Mutating a minibinder against a GAF domain-containing protein

The target was a GAF domain-containing protein from Bacillaceae.

Target sequence (possibly a single domain): MSIETDVASLGAIAKVIRNRDLNQTFTEVARTLQEKVPYIDWVGIYLNQGNATELVAASDQANQLEWEANAELRIPIEDPAQQQELGKIVVKSREPLCFDVTDVSTLKILADELSQRLSLH

Starting binder sequence: SLKRKAKRLTSLADELLADMEEWVKLRNAKDPKAKKILKEYRAIGDDMKKLIAEVNALEAEGEEFLSYMEDRLVWWAKLSFEIFKRHISR

This is the structural model for those sequences.
Amino acid sequence: MSIETDVASLGAIAKVIRNRDLNQTFTEVARTLQEKVPYIDWVGIYLNQGNATELVAASDQANQLEWEANAELRIPIEDPAQQQELGKIVVKSREPLCFDVTDVSTLKILADELSQRLSLH
Amino acid sequence: SLKRKAKRLTSLADELLADMEEWVKLRNAKDPKAKKILKEYRAIGDDMKKLIAEVNALEAEGEEFLSYMEDRLVWWAKLSFEIFKRHISR
Repeated sequence: MSIETDVASLGAIAKVIRNRDLNQTFTEVARTLQEKVPYIDWVGIYLNQGNATELVAASDQANQLEWEANAELRIPIEDPAQQQELGKIVVKSREPLCFDVTDVSTLKILADELSQRLSLH
Repeated sequence: SLKRKAKRLTSLADELLADMEEWVKLRNAKDPKAKKILKEYRAIGDDMKKLIAEVNALEAEGEEFLSYMEDRLVWWAKLSFEIFKRHISR
């Protein structure tokens, strides 16, 4: 439950901090969350590119659970200094009502670290 | 050197994560080995606190990414202590 998400998110945050390759970082974050949290079935990371939003990493590129997801969180990746949304983390589950406010707050901490990495380029 | 200290902090962070993941697994199975991991958490935490203090006393050097990484690993270690304390029972 919330502890599994907390531990998985701490691991993902460490990968964001330690990995110089930004594209590999997005992929590792998505895989870590899906592999470590039992009720997370799919994770995608989206970045805003001009007027479009692009899926830059996913735990599974082929099956994005468009028809199978019964619960979903969309966590914005925000740059508070510029008051700008840079993208989002999307997590999906086949299990309805499995996400709570603790999952949201922990995933937001991860999203904030991704925002800091995007500022480094 | 700062690079060597950052590498050691990274290794301690990896050990902490592995212990937290195993503790979660063993606690869910009500395995008594989980208490042993809590004791080992304190030892890793003490070593990490010492290394954080050494890193905080040094000026940031070199490339922007290296400076970012070392600063954020210090922050990450503090965050992981707070989260883990929240989940280990009184």

All structures and binding effects described here came from computation rather than measurement.

1. The first round made Y68L in binder helix 3, where the tyrosine lay against target I17, R117 and L120 and hydrogen-bonded to target E113. The mutation was predicted to destabilize the complex severely, so the starting design remained the template, the best design so far and the basis for the next round. The mutant could not be placed reliably on the target. Leucine probably lacked the reach and polar tip needed here.

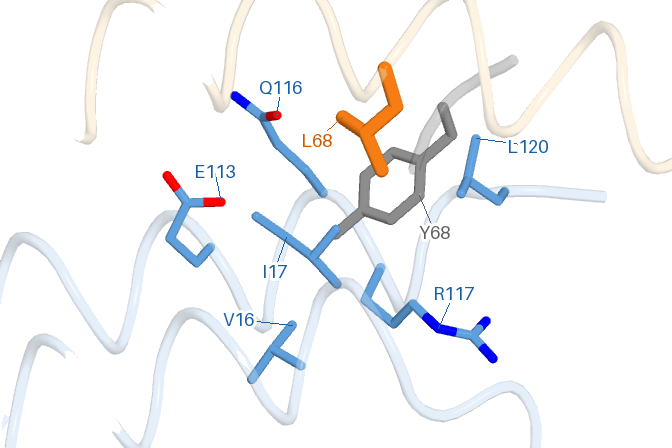
Y68L near target I17, E113, R117 and L120, with the old side chain gray, the new one orange and target residues blue. The close-ups each come from a single predicted structure, whose polar contacts are dashed; the text counts only contacts that most of the models share.

2. Next came D14Y/W75L/W76G. Binder D14 formed a salt bridge with target R18, and W75 touched target I13 and I109. Binder W76 covered target L10, I13, A14 and I17 and hydrogen-bonded to the L10 backbone. Predicted affinity fell sharply, and the template stayed. No dependable binding geometry emerged. Removing two large rings from a hydrophobic patch was a likely cause, though the three effects could not be separated.

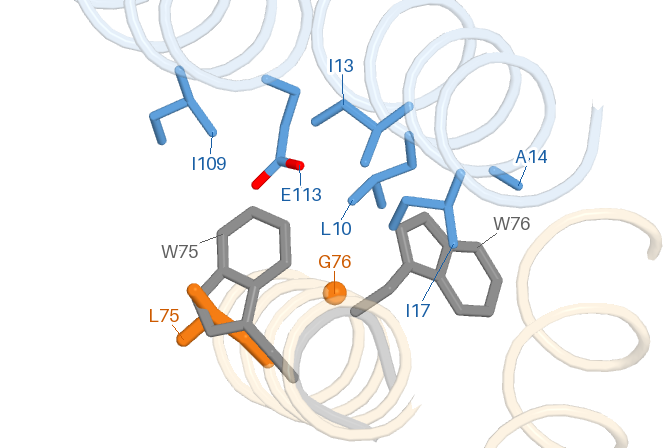
W76G and W75L beside target L10, I13, A14, I17 and I109.

3. E21D/W23Y/S80V altered helices 1 and 3. Binder E21 only grazed target V7 and K36, W23 rested on target I3, and S80 met target L10. The modelled interaction got much stronger, and this design became the template. Binder D21 now packed against target V7 and formed a salt bridge with K36, while Y23 and V80 kept their predecessors' partners. Elsewhere, binder Y68 gained a hydrogen bond to target Q116 but left I17, binder R86 reached target M1, and binder loop residues E64 and F65 lost contacts. The shorter acid may have fitted better, and valine may have suited a leucine neighbour better than polar serine did, but no mutation was tested alone.

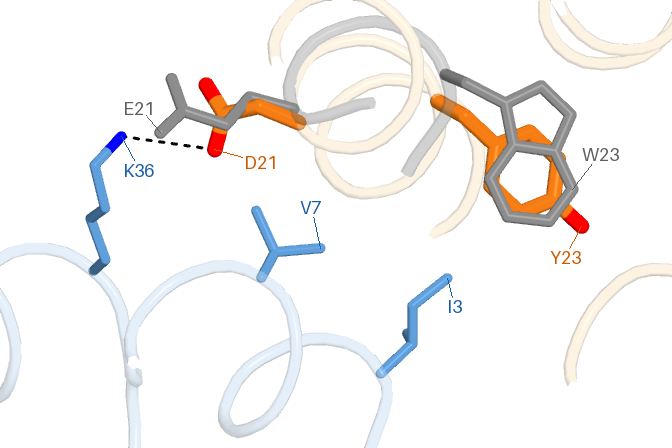
E21D and W23Y with target I3, V7 and K36.

4. Y23M replaced the binder ring lying on target I3 with a flexible chain. The design ranked far lower and was dropped. Methionine found no lasting partner, binder L17 and D21 lost target V7, and the binder loop regained contacts. This suggested that a large aromatic ring at position 23 helped seat helix 1 as a whole.

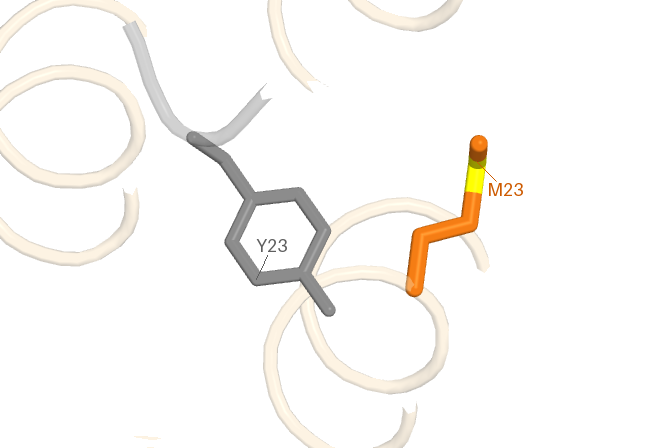
Y23M, with the old binder laid onto the new pose and no target residue close enough to draw.

5. T10S removed a methyl group from a helix 1 residue that just brushed target R18. Predicted affinity was essentially unchanged, and the template was kept. Serine made no persistent contact, and binder R86 lost target M1. Neither contact appeared to contribute much.

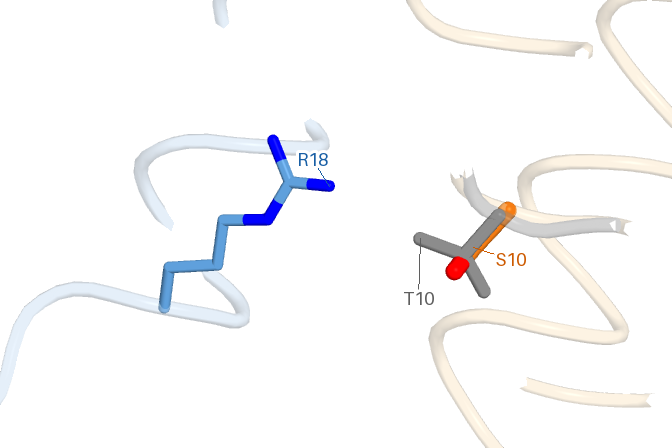
T10S next to target R18.

6. In L17E/L73Y/I83V, the outgoing binder L17 touched target V7 and L10, L73 touched target I17 and R18, and I83 touched target D6 and L10. The design ranked about level with the template and did not replace it. Binder E17 held only target L10, whereas Y73 and V83 retained the old partners. These sites seemed tolerant, although opposing effects could have cancelled.

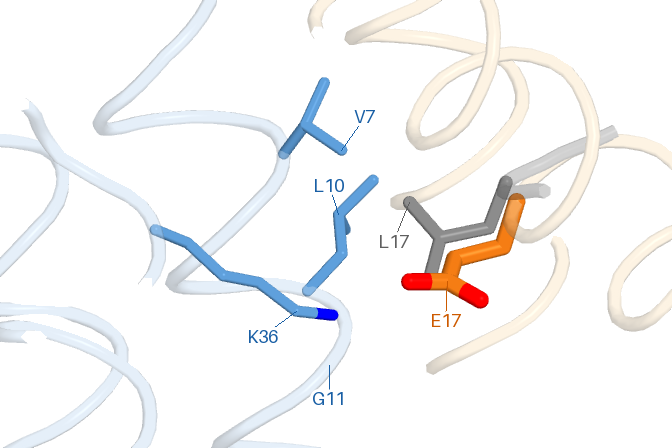
L17E among target V7, L10, G11 and K36.

7. D14E/Y23H/L73S changed the binder's salt bridge partner for target R18, its ring on target I3 and its leucine on target I17 and R18. The modelled interaction got much weaker, and the template stood. Binder E14 and H23 had no stable contacts, and S73 scarcely reached target I17. Any of these losses could have mattered. Keeping the negative charge at position 14 had not been enough to keep the salt bridge.

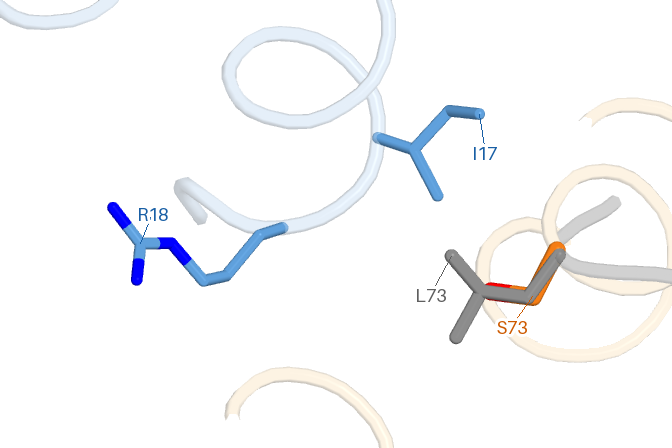
L73S facing target I17 and R18.

8. M69E put an acid in helix 3, where methionine had only skimmed target I17, R18 and R20. Predicted affinity rose, and the mutation joined the template. Glutamate made only marginal contact with target I17 and R18, so direct contacts did not explain the gain. One possibility was longer-range attraction to the nearby target arginines, which needs no salt bridge.

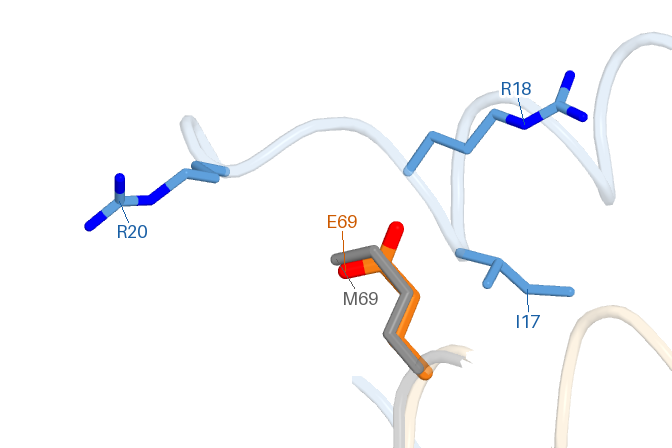
M69E near target I17, R18 and R20.

9. K39A shortened a helix 2 lysine that had no regular contact with the target. The ranking hardly moved, and the template kept its lysine. Alanine also stayed clear of the target, consistent with a position outside the binding face.

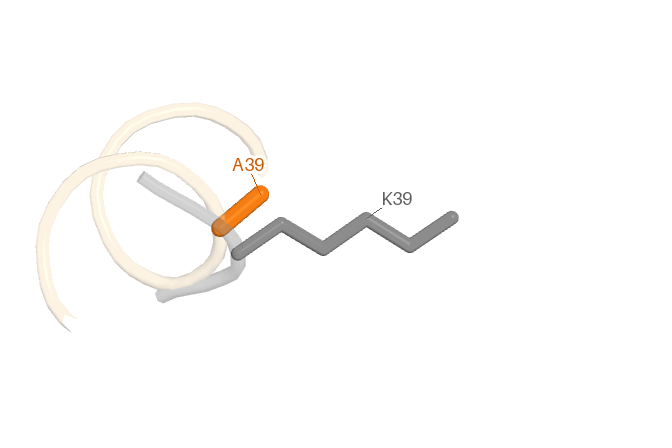
K39A, with no target residue near enough to be shown.

10. K3R exchanged one positive side chain for another early in helix 1, where the lysine had no settled target partner. The modelled interaction was about as strong as before, and the mutation was not adopted. Arginine found no partner either, which probably explained the indifference.

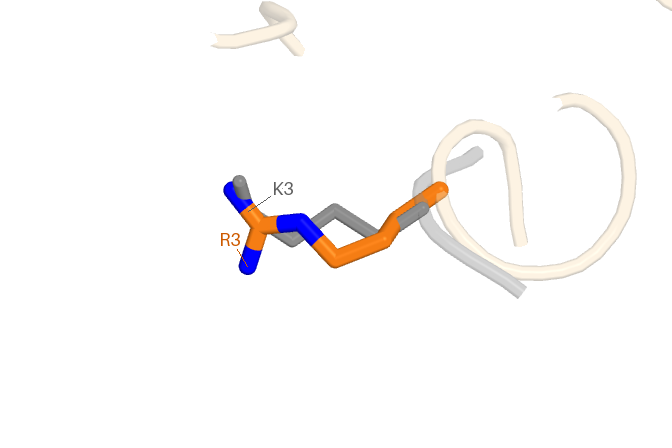
K3R, with no target residue within drawing distance.

11. L17V/L79W/H87V followed. Binder L17 had touched target V7 and L10, and L79 had touched target L10. Binder H87 had leaned on target M1 and I3 while hydrogen-bonding to D6. The combination was predicted to destabilize the complex and was set aside. Binder W79 spread across target L10, I13, T106 and I109, but V17 kept only target L10 and V87 only target I3. The lost hydrogen bond and packing may have outweighed the additions, or the tryptophan may have crowded the interface.

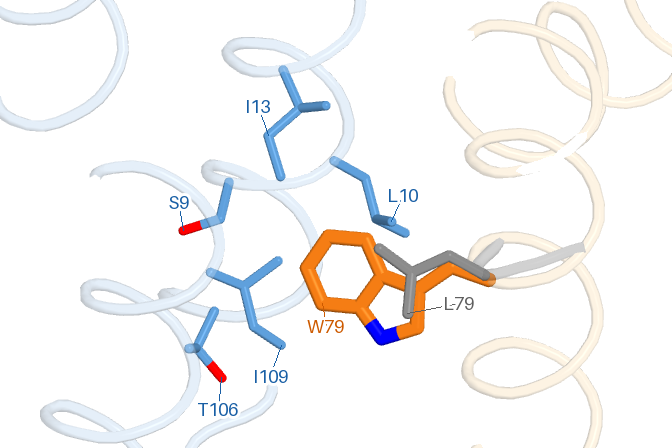
L79W against target L10, I13, T106 and I109.

12. G45L/A57V/E69M changed two helix 2 residues without target partners and restored methionine where glutamate had grazed target I17 and R18. Predicted affinity fell, leaving the template in place. Binder M69 packed against target I17, while L45 and V57 remained out of contact. A preference for the acid would agree with round 8, although the helix 2 mutations might also have disturbed the binder's fold.

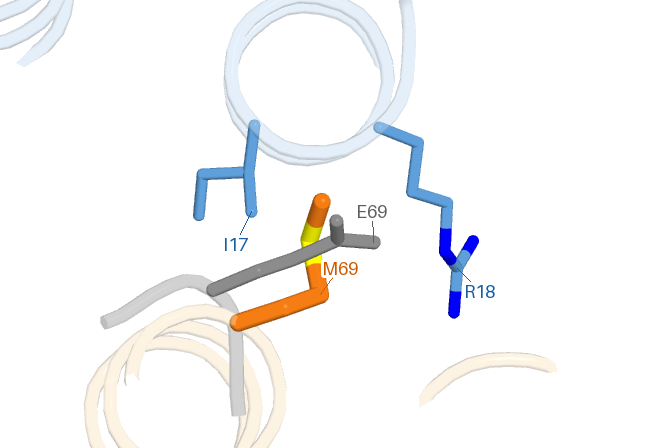
E69M beside target I17 and R18.

13. Y68K/W76F/R86F lay entirely in helix 3. Binder Y68 had hydrogen-bonded to target Q116 and touched L120, W76 had bonded to the target L10 backbone amid hydrophobic packing, and R86 had met target M1. This design ranked far below the template and was discarded. Binder F76 still covered the hydrophobic patch, but phenylalanine has no ring NH to donate a hydrogen bond. Binder K68 hardly reached target L120, and F86 had no lasting contact. Given round 1, losing the tyrosine could have accounted for much of the decline, so the cost of W76F remained uncertain.

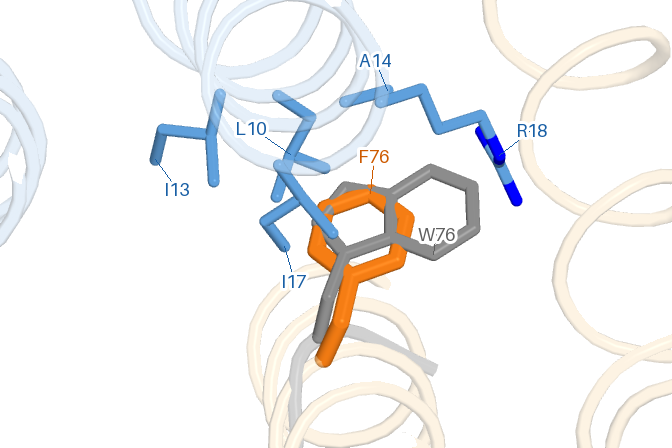
W76F over target L10, I13, A14 and I17.

14. D21Y/R72Q/V80I involved two charged binder residues. D21 had paired with target K36 and touched V7, while R72 had paired with target E113, hydrogen-bonded to Q116 and lain along I17. Binder V80 had touched target L10. Predicted affinity held roughly steady, and the template was retained. Binder Y21 packed against target V7 and K36, Q72 kept target I17 and hydrogen-bonded to E113, and I80 stayed on target L10. New packing and a neutral hydrogen bond may have compensated for the salt bridges.

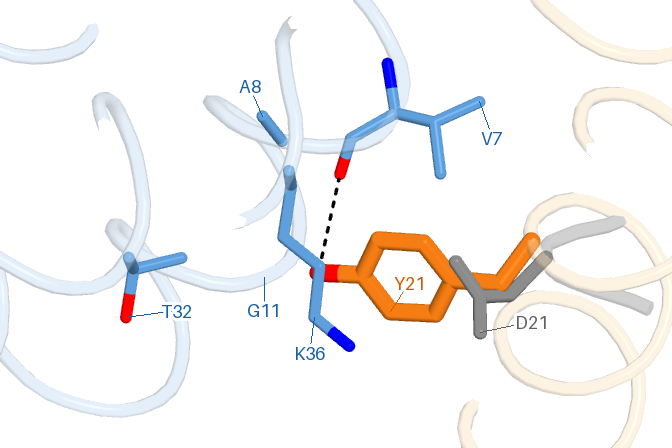
D21Y with target V7, A8, G11, T32 and K36.

15. Y68V placed a small branched side chain where the binder's tyrosine had engaged target Q116 and L120. The modelled interaction got weaker, so the tyrosine stayed. Valine made no consistent target contact. As in round 1, a shorter aliphatic residue seemed unable to span the gap.

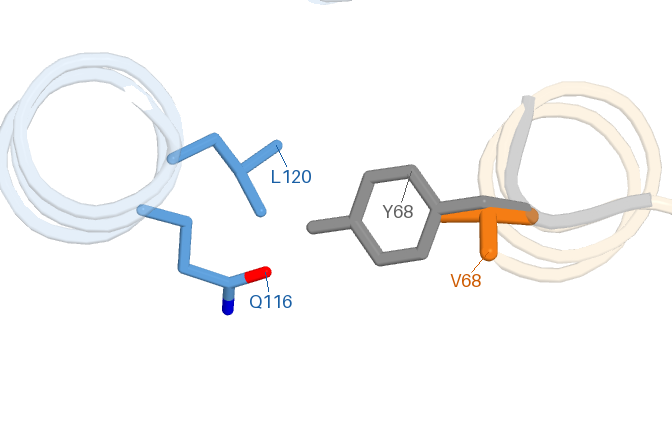
Y68V opposite target Q116 and L120.

16. R72L/L73R/V80L changed the binder's arginine on target I17, E113 and Q116, its leucine on target I17 and R18, and its valine on target L10. A large destabilization of the complex was predicted, and none was carried forward. Binder L72 only brushed target I17 and E113, R73 sat close to the positive target R18, and L80 kept target L10. Binder Y68 also lost its partners. Charge repulsion and the loss of a polar partner for target E113 were plausible causes.

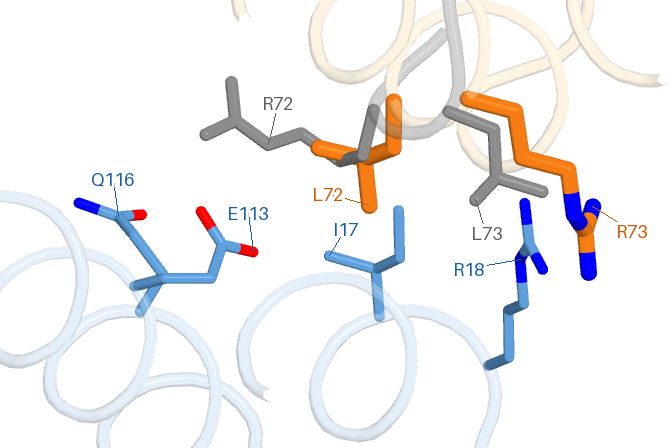
R72L and L73R near target I17, R18, E113 and Q116.

17. Before T10V/L17N/I83L, binder T10 had skimmed target R18, L17 had touched target V7 and L10, and I83 had touched target D6 and L10. The design ranked about the same, and the template did not change. Binder N17 hydrogen-bonded to the backbone of target V7 and G11, while V10 and L83 kept the earlier contacts. Polar bonds at position 17 may have substituted for hydrophobic packing.

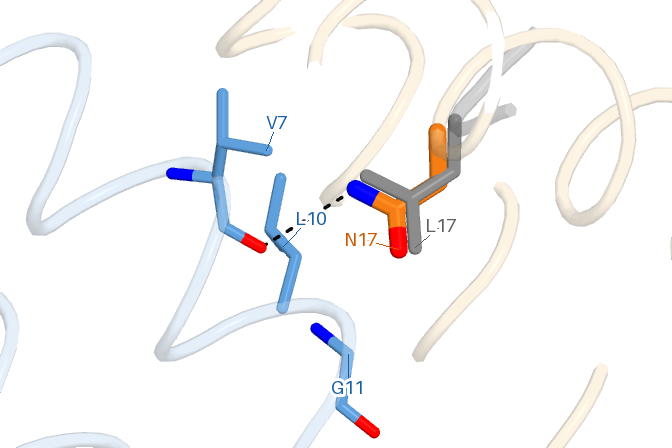
L17N alongside target V7, L10 and G11.

18. Y68I/L73F/I83V replaced the binder's tyrosine on target Q116 and L120, its leucine on target I17 and R18, and its isoleucine on target D6 and L10. Predicted affinity fell steeply, and the template was kept. Binder F73 and V83 preserved their contacts, but I68 had no steady partner and R72 lost its bond to target Q116. Y68I was the likeliest cause, since round 6 had tolerated V83 together with an aromatic residue at 73.

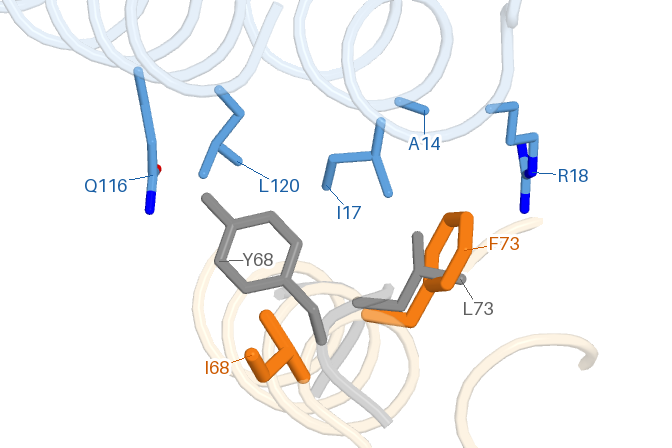
L73F and Y68I with target A14, I17, R18, Q116 and L120.

The best design overall was the template established in round 8. It carried E21D/W23Y/M69E/S80V, ranked far higher than the start and had a confidently predicted interface.

Final binder sequence: SLKRKAKRLTSLADELLADMDEYVKLRNAKDPKAKKILKEYRAIGDDMKKLIAEVNALEAEGEEFLSYEEDRLVWWAKLVFEIFKRHISR

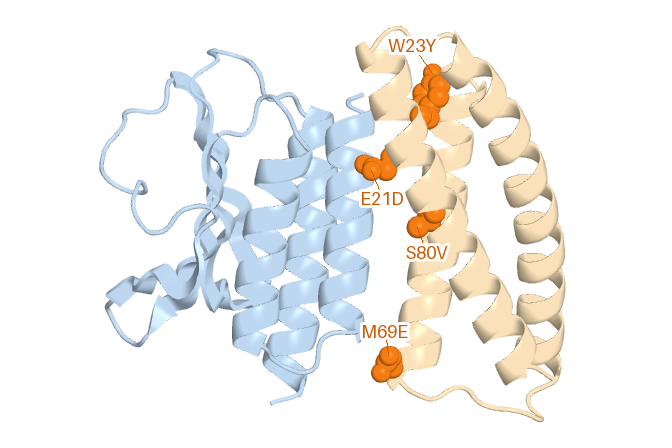
The final complex, with the target pale blue, the binder pale orange and side chains that differ from the start as orange spheres.

The predictions favored a binder whose helix 3 covered the hydrophobic surface formed by target L10, I13, A14, I17 and I109. Binder L73, W75, W76, L79, V80 and I83 supplied that cover, with W76 adding a hydrogen bond to the target backbone, though these residues were only ever changed in combinations. The clearest preferences were for a tyrosine toward each end of the interface: binder Y68 reaching target Q116 and L120, and binder Y23 resting on target I3.

Around this core, the predictions favored complementary polar groups: binder D14 at target R18, an acid at binder 69 near the target's arginines, and arginine, or possibly glutamine, at binder 72 facing target E113. Binder position 21 accepted aspartate or tyrosine beside target V7 and K36, and positions 17 and 83 also allowed some variety within combinations. The changes to avoid were aliphatic replacements for binder Y68 or Y23 and, on less direct evidence, removing the helix 3 tryptophans, leaving target E113 without a polar partner, or placing a positive charge next to target R18.